Side-chain changes in a minibinder against a Pseudomonadota DNA-binding protein

The starting design was a helical minibinder of 77 residues, modelled with its second, third and fourth helices against a DNA-binding protein from Pseudomonadota. Every structure and binding effect described here was computed, and none was measured.

Target sequence: MTLQNLLGVSLDAVRPDRDQATRLLAAAERNLADAQLAGLSNENRFDAAYKAIMQLAMLALHANGFRTLTSRPGHHQTAIQTLPQTIGLPVERMIVLDALRKQRNLSDYSGDVVQASAVRECFDSATALLIDVKAWLDGNKPELVGAQ

Starting binder: MKMSIEELRKKMVESKGDTLILASLVEYMREQYPEEYERISKEFEESIFKRGKDEDVSMRDLLLEFMKLLIEELEKQ

Predicted complex (target, then binder):
Amino acid sequence: MTLQNLLGVSLDAVRPDRDQATRLLAAAERNLADAQLAGLSNENRFDAAYKAIMQLAMLALHANGFRTLTSRPGHHQTAIQTLPQTIGLPVERMIVLDALRKQRNLSDYSGDVVQASAVRECFDSATALLIDVKAWLDGNKPELVGAQ
Amino acid sequence: MKMSIEELRKKMVESKGDTLILASLVEYMREQYPEEYERISKEFEESIFKRGKDEDVSMRDLLLEFMKLLIEELEKQ
């Protein structure tokens, strides 16, 4: 699978833009900080960490000149599953992230209580992804992330 | 210092399909056997993208399948 083969199917082409990359990165960092606030429910902690994962996956696509077609079903899935092609994320890491996506979808339908272990896993995965995306940007697209 | 193939297979079974344990074992195999990992992961990545769009597909089962393929590749060496 290549990103180019997904154009017009699940991806659009975009010109990488520093302001947009900065906004996505800042939003992900803000959501991870929010996930650590005292007094949040497990559900809200999970949602904040998951939102950071999605923002980082969209940032990885943006930096590579792509975006998901948000009008299409499965755009979260596309963003996560393209991480091996955007930043070279190992397959097993992508599988764990997609499992978190599926877990978030099930919790929305069922109303089941989110366990503390799920919050920890989502937060740790989001933190690791932040580190990986920032390292990739520094090495491959420094113009997008304040190499000023 | 490497885990033997037998130890890896034993830990895979002991995981009882826990996704985080399996992912950690695969990460270990990526670090210790990068050439075998690269061959299998490239083939498997396309399969995951196609199959992973099906919501009935278990990510745990995909990861277990991936680790089994890695172990089988190592056993050929």
């Amino acid at each position: 699978m290549t990103l180019q083969n997904l154009l017009g199917v699940s991806l659009d082409a975009v010109r990488p833009d520093r302001d947009q990359a900065t906004r996505l990165l800042a939003a992900a960092e803000r959501n991870l900080a929010d996930a650590q606030l005292a007094g949040l429910s497990n559900e809200n902690r999970f949602d904040a960490a998951y939102k950071a994962i999605m923002q980082l996956a969209m940032l990885a696509l943006h930096a590579n000149g792509f975006r998901t077609l948000t009008s299409r079903p499965g755009h979260h899935q596309t963003a996560i599953q393209t991480l091996p092609q955007t930043i070279g994320l190992p397959v097993e890491r992508m599988i764990v992230l997609d499992a978190l996506r599926k877990q978030r979808n099930l919790s929305d339908y069922s109303g089941d209580v989110v366990q503390a272990s799920a919050v920890r896993e989502c937060f740790d995965s989001a933190t690791a992804l932040l580190i990986d995306v920032k390292a990739w940007l520094d090495g491959n697209k420094p113009e997008l992330v304040g190499a000023q | 210092m490497k885990m033997s193939i037998e130890e890896l297979r034993k830990k895979m079974v002991e995981s009882k399909g826990d996704t985080l344990i399996l992912a950690s074992l695969v990460e270990y195999m990526r670090e210790q056997y990068p050439e075998e990992y690269e061959r299998i992961s490239k083939e498997f990545e396309e399969s995951i993208f196609k199959r992973g769009k099906d919501e009935d597909v278990s990510m745990r089962d995909l990861l277990l399948e991936f680790m089994k393929l890695l172990i089988e590749e190592l056993e050929k060496q």

Much of the binder gathered around the target helix carrying V91, E92 and I95. Binder A23, V26 and L63 lay against target E92, while binder R30 formed a salt bridge with it and Y37 a hydrogen bond. Binder I48, M59 and F66 added nonpolar contacts along that helix, and F49 reached target M1, L6 and Q81. From a binder loop, the backbones of G52 and V57 hydrogen-bonded to target Q77 and K102, respectively. Each design below was made from, and compared with, the best one up to that point, called the working design. All changes were in the binder.

The first design combined R30F, K53S and M59Y, and gave a large predicted loss. R30 had rested on target P90 and paired with E92, K53 had been peripheral, and M59 had covered target I95, D98, A99 and K102. The variant could not be placed reliably. Losing the salt bridge or crowding the surface with a rigid tyrosine could have been responsible, but the effects could not be separated.

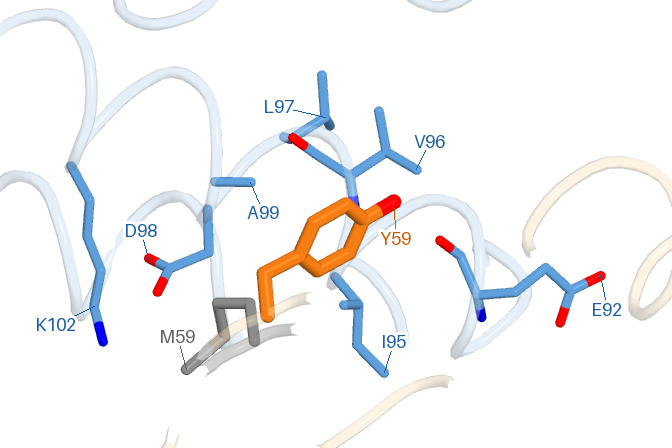
M59Y laid onto the earlier pose, with the old side chain in gray, the new one in orange, and target E92, I95, V96, L97, D98, A99 and K102 in blue. The close-ups each come from a single predicted structure, whose polar contacts are dashed; the text goes by what most predictions agree on, which may be fewer bonds.

E27K, in the second helix, brought a predicted gain and entered the working design. Both side chains only grazed target E92, although binder L20 picked up a contact with target V96. Replacing a negative charge with a positive one near E92 probably improved the electrostatics, even without a salt bridge.

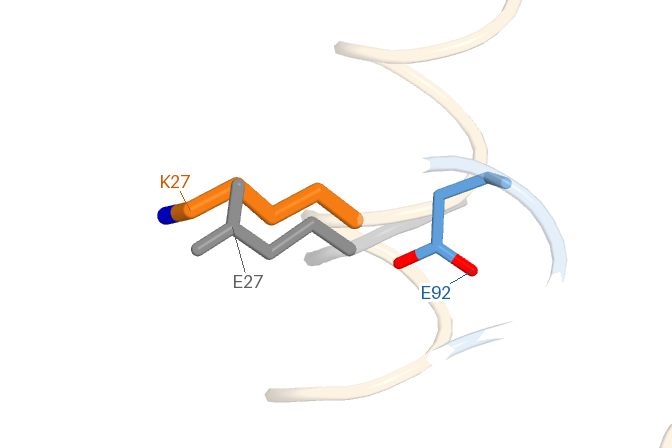
E27K beside target E92.

F49K, in the third helix, produced a predicted loss. The phenylalanine had nestled against target M1, L6 and Q81, whereas the lysine found no lasting partner and the binder sat differently. A charged tip was presumably a poor match for that largely nonpolar patch.

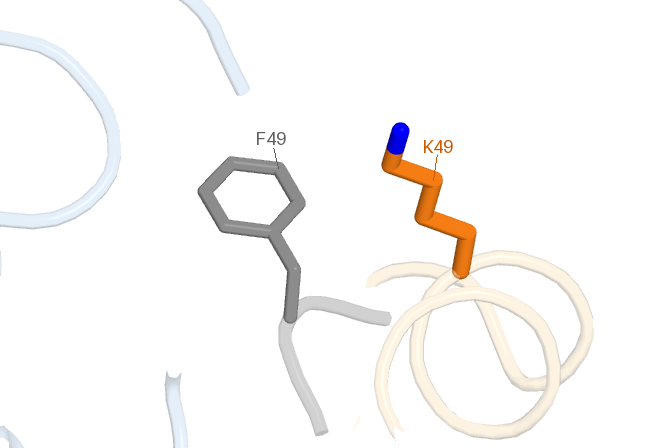
F49K with the old binder laid onto the new pose and no target residue near enough to draw.

Together, M29F, F49E and L70F led to a large predicted loss. Of the original residues, only F49 had made consistent contact with the target, and no dependable pose emerged for the variant. Putting a charge in place of that ring was a plausible cause, though the new phenylalanines might also have disturbed the binder's own packing.

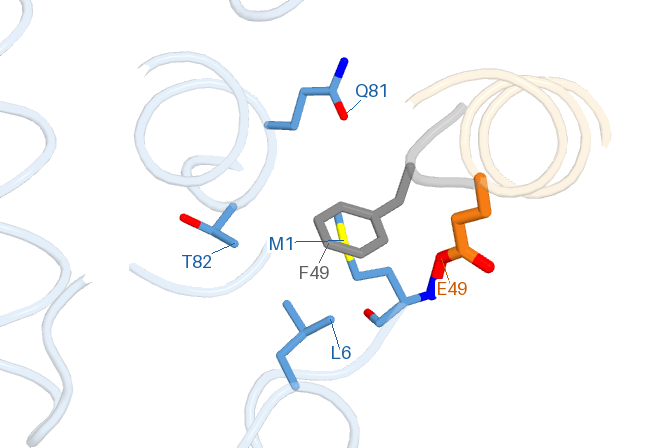
F49E with target M1, L6, Q81 and T82.

Y37E, F44Y and E46W, all in the third helix, came out as a large predicted loss. Y37 had hydrogen-bonded to target E92 and the backbone of V91, F44 had skimmed V91, and E46 had leaned on target M1. The new arrangement was too uncertain to read. Glutamate at position 37 may have been repelled by E92, but it was not tested alone.

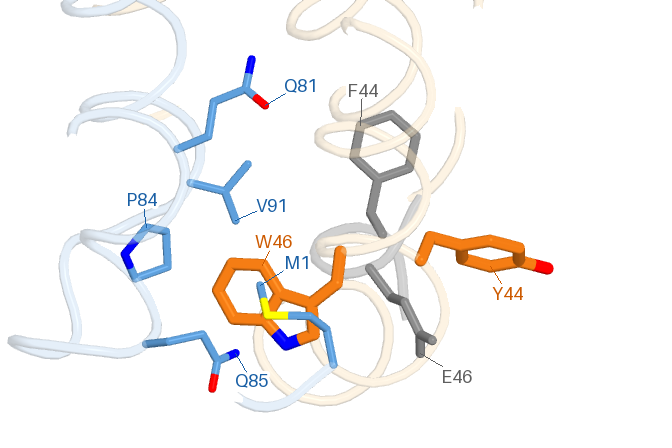
E46W and F44Y laid onto the earlier pose, with target M1, Q81, P84, Q85 and V91.

With V57W alone, the predicted loss was large. This loop valine had bonded to target K102 through its backbone, and the tryptophan version had no trustworthy placement. Tryptophan has the same backbone groups, so the likely trouble was its bulk, which could have clashed or reshaped the loop.

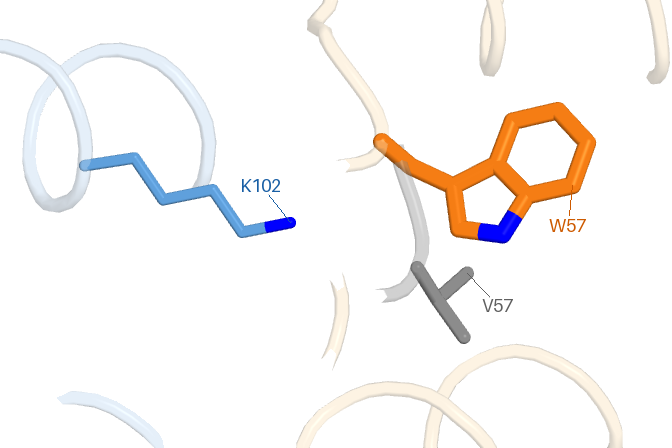
V57W near target K102.

The next design carried L20E, G52Y and K53T, and showed a large predicted loss. L20 had touched target V96 and E121, the G52 backbone had bonded to target Q77, and K53 had brushed target Q77 and Q81. Without a reliable complex, the cause stayed open. An acid next to E121 was one candidate, and another was the removal of glycine, which allows loop shapes that other residues resist.

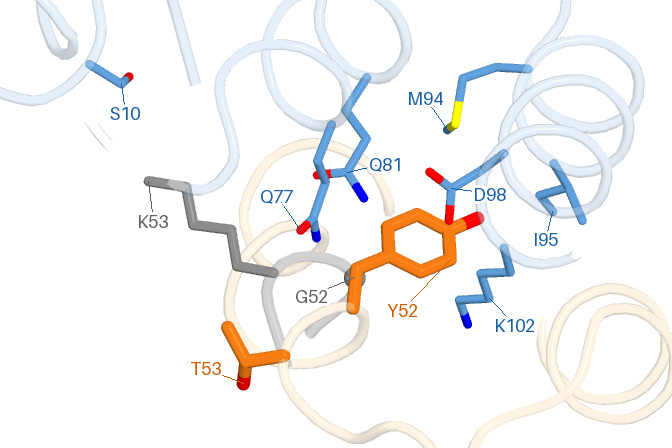
G52Y and K53T with target S10, Q77, Q81, M94, I95, D98 and K102.

F44I yielded a large predicted gain and joined E27K in the working design. The ring had made only glancing contact with target V91, and the isoleucine was similarly light on V91 and I95. More happened around it: binder S41 now met target V91, I48 met target Q81, and F66 met target E92. Meanwhile, binder L20, E45 and F49 lost their packing against target V96, V91 and L6, respectively. The smaller side chain may have let the helices settle better, though the contacts did not explain the size of the gain.

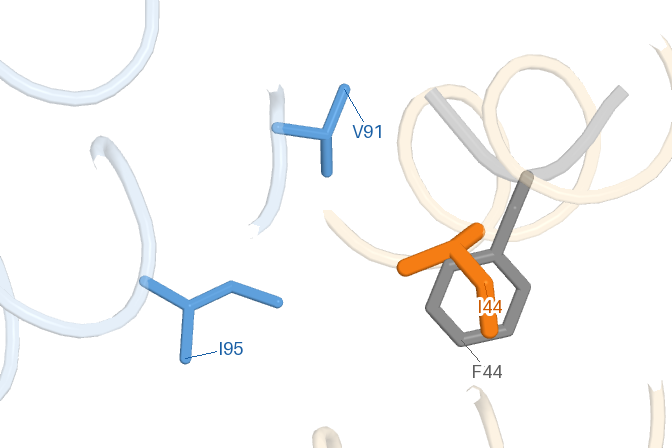
F44I beside target V91 and I95.

V26I, I48V and M59A were then made together, for a predicted gain, and all three were carried forward. I26 kept the contact with target E92. V48 held on to target Q81 and M94 but gave up I95, and A59 scarcely reached target I95 and A99, where methionine had covered these and D98. Binder E45 also regained target V91. Trimming side chains may have allowed a closer fit, but no single change could be credited.

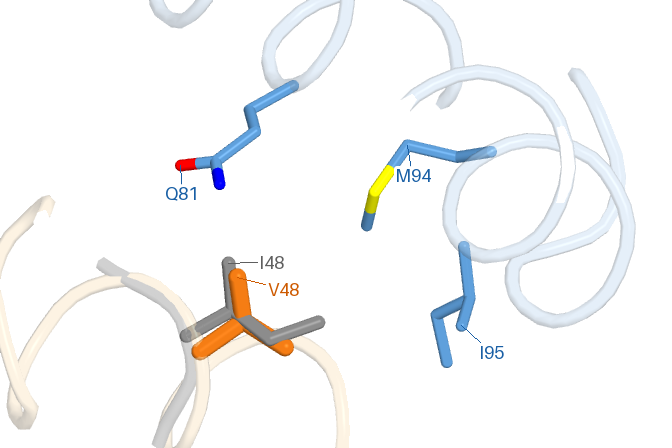
I48V with target Q81, M94 and I95.

K53I left predicted binding essentially unchanged and was not kept. The loop lysine had been at the fringe of target G74 and Q77. Isoleucine settled against G74, while binder E46 lost its hydrogen bond to the target M1 backbone, so the effects may have cancelled.

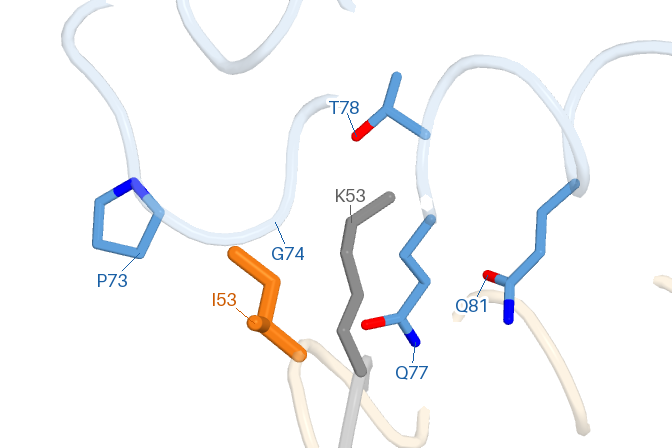
K53I with target P73, G74, Q77, T78 and Q81.

F49K, tried on the updated working design, registered a predicted loss. Phenylalanine had contacted target M1 and L6, and lysine retained only M1. Its flexible chain apparently could not replace the broad nonpolar face of the ring.

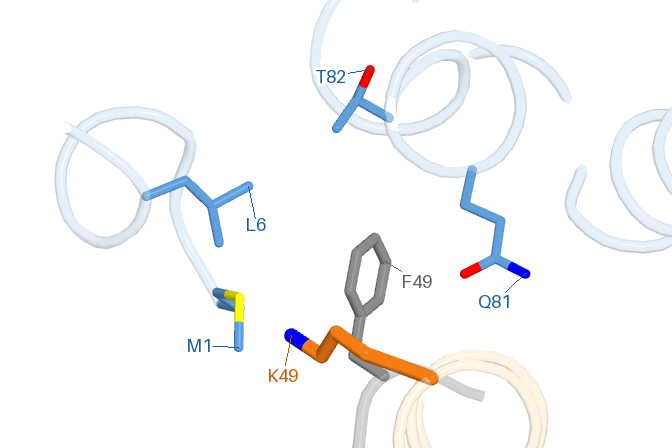
F49K with target M1, L6, Q81 and T82.

Combining E45D, F49K and L62F resulted in a predicted loss. The binder took another pose, in which position 45 left target P84, Q85 and V91. D45 instead bonded to target Q77 and formed salt bridges with R101 and K102, close to the like charge of target D98. K49 had no stable contact, and position 62 moved from target I95 to K102 and L106. The new salt bridges seemingly did not repay the loss of the original fit.

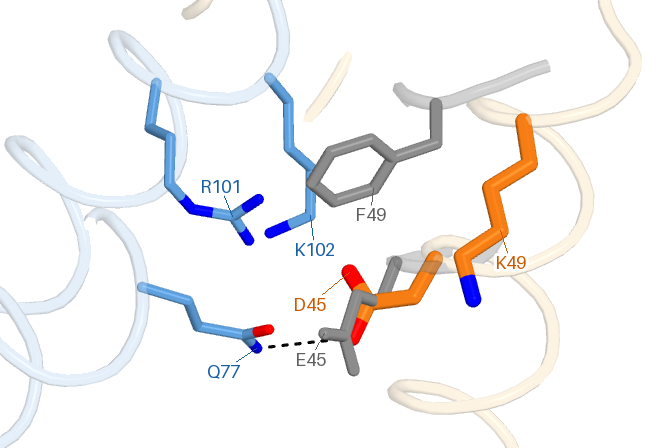
E45D and F49K with target Q77, R101 and K102, the old binder laid onto the new pose.

For Y37T, the outcome was a predicted loss. Threonine kept neither the tyrosine's hydrogen bonds to target V91 and E92 nor its packing on E92, probably because it was too short. Binder S41 and F66 also lost contact with V91 and E92, respectively, and E46 lost its bond to target M1, although binder R30 gained packing against E92.

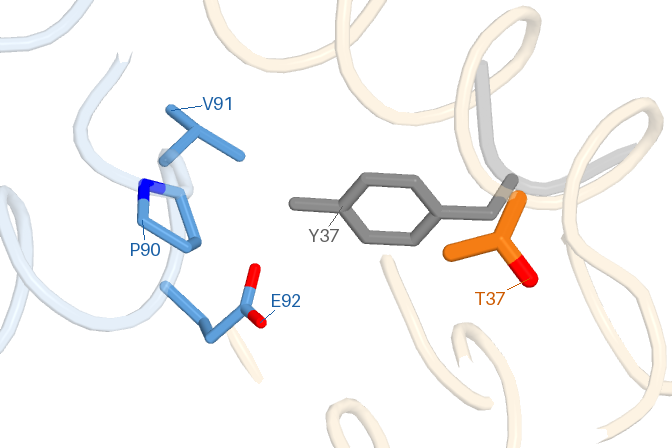
Y37T with target P90, V91 and E92.

Y37L caused a large predicted loss. Leucine likewise failed to engage the target, while binder R30 came off target P90, and S41 and E45 came off target V91. Along with Y37T, this suggested that the site needed tyrosine's reach and hydroxyl together. Why leucine fared worse than threonine was not clear from the contacts.

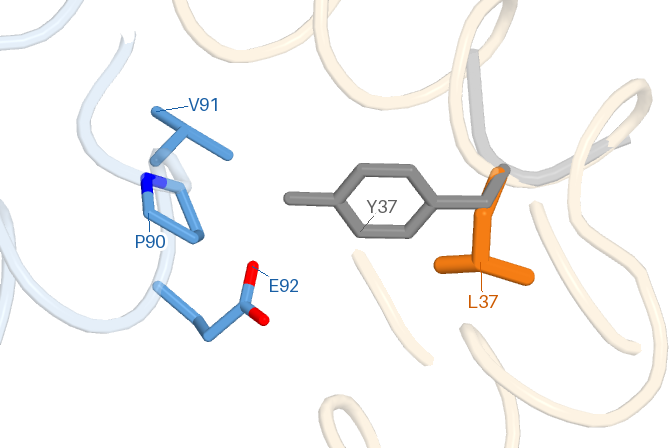
Y37L with target P90, V91 and E92.

A23H, in the second helix, gave a predicted loss. Alanine had sat against target E92, and histidine kept that contact while adding target R93. The contacts alone did not account for the result, though the larger ring may have been awkward in a close approach.

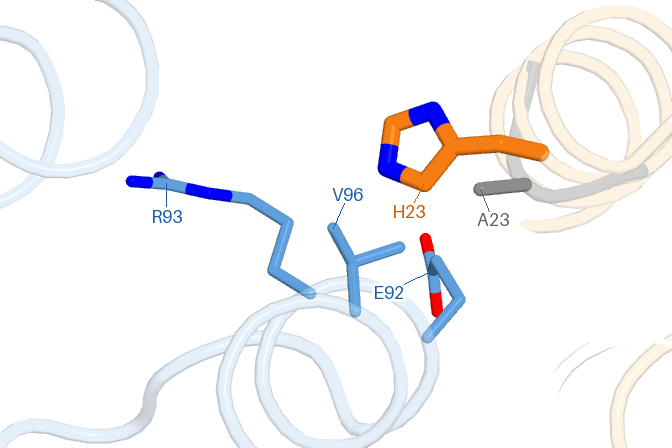
A23H with target E92, R93 and V96.

L20E, E45D and F49E together amounted to a predicted loss. In an altered pose, E20 no longer met target E121, and E49 had exchanged target M1 and L6 for a faint touch on N105. D45 had left target P84, Q85 and V91 to pair with R101 and K102. Replacing nonpolar contacts with acids probably contributed, but the share of each change was unknown.

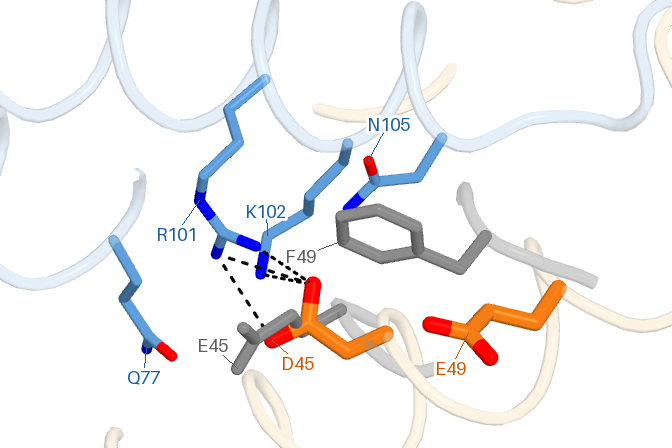
E45D and F49E with target Q77, R101, K102 and N105, the old binder laid onto the new pose.

The best design overall carried V26I, E27K, F44I, I48V and M59A. It showed a large predicted gain over the start, and its interface was modelled with confidence.

Final binder: MKMSIEELRKKMVESKGDTLILASLIKYMREQYPEEYERISKEIEESVFKRGKDEDVSARDLLLEFMKLLIEELEKQ

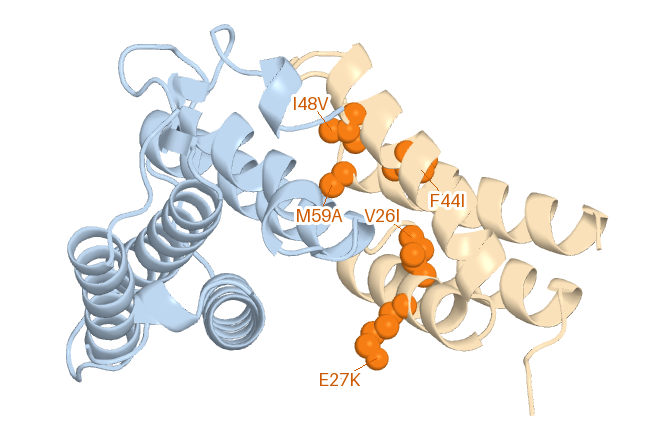
The whole final complex, with the target in pale blue, the binder in pale orange and the side chains that differ from the start as orange spheres.

The predictions favored a binder that enclosed target V91, E92 and I95, using nonpolar side chains at binder positions 26, 44, 62, 63 and 66, along with S41. Target E92 was best served by tyrosine at 37 and by nearby positive charge, from the R30 salt bridge and the looser K27. Phenylalanine at 49 suited target M1 and L6. At the edges, binder L20 met target E121, E45 bonded to target Q85, E46 to target M1, E55 to target R101, and the V57 backbone to target K102, though most of these were never tested singly.

The predictions also favored modest size: isoleucine over phenylalanine at 44, alanine over histidine at 23, and V48 with A59 as part of a set that included I26. The things to avoid were a charge at 49, a shorter side chain at 37 and tryptophan's bulk at 57. New salt bridges that came with a shift away from this pose brought no predicted gain.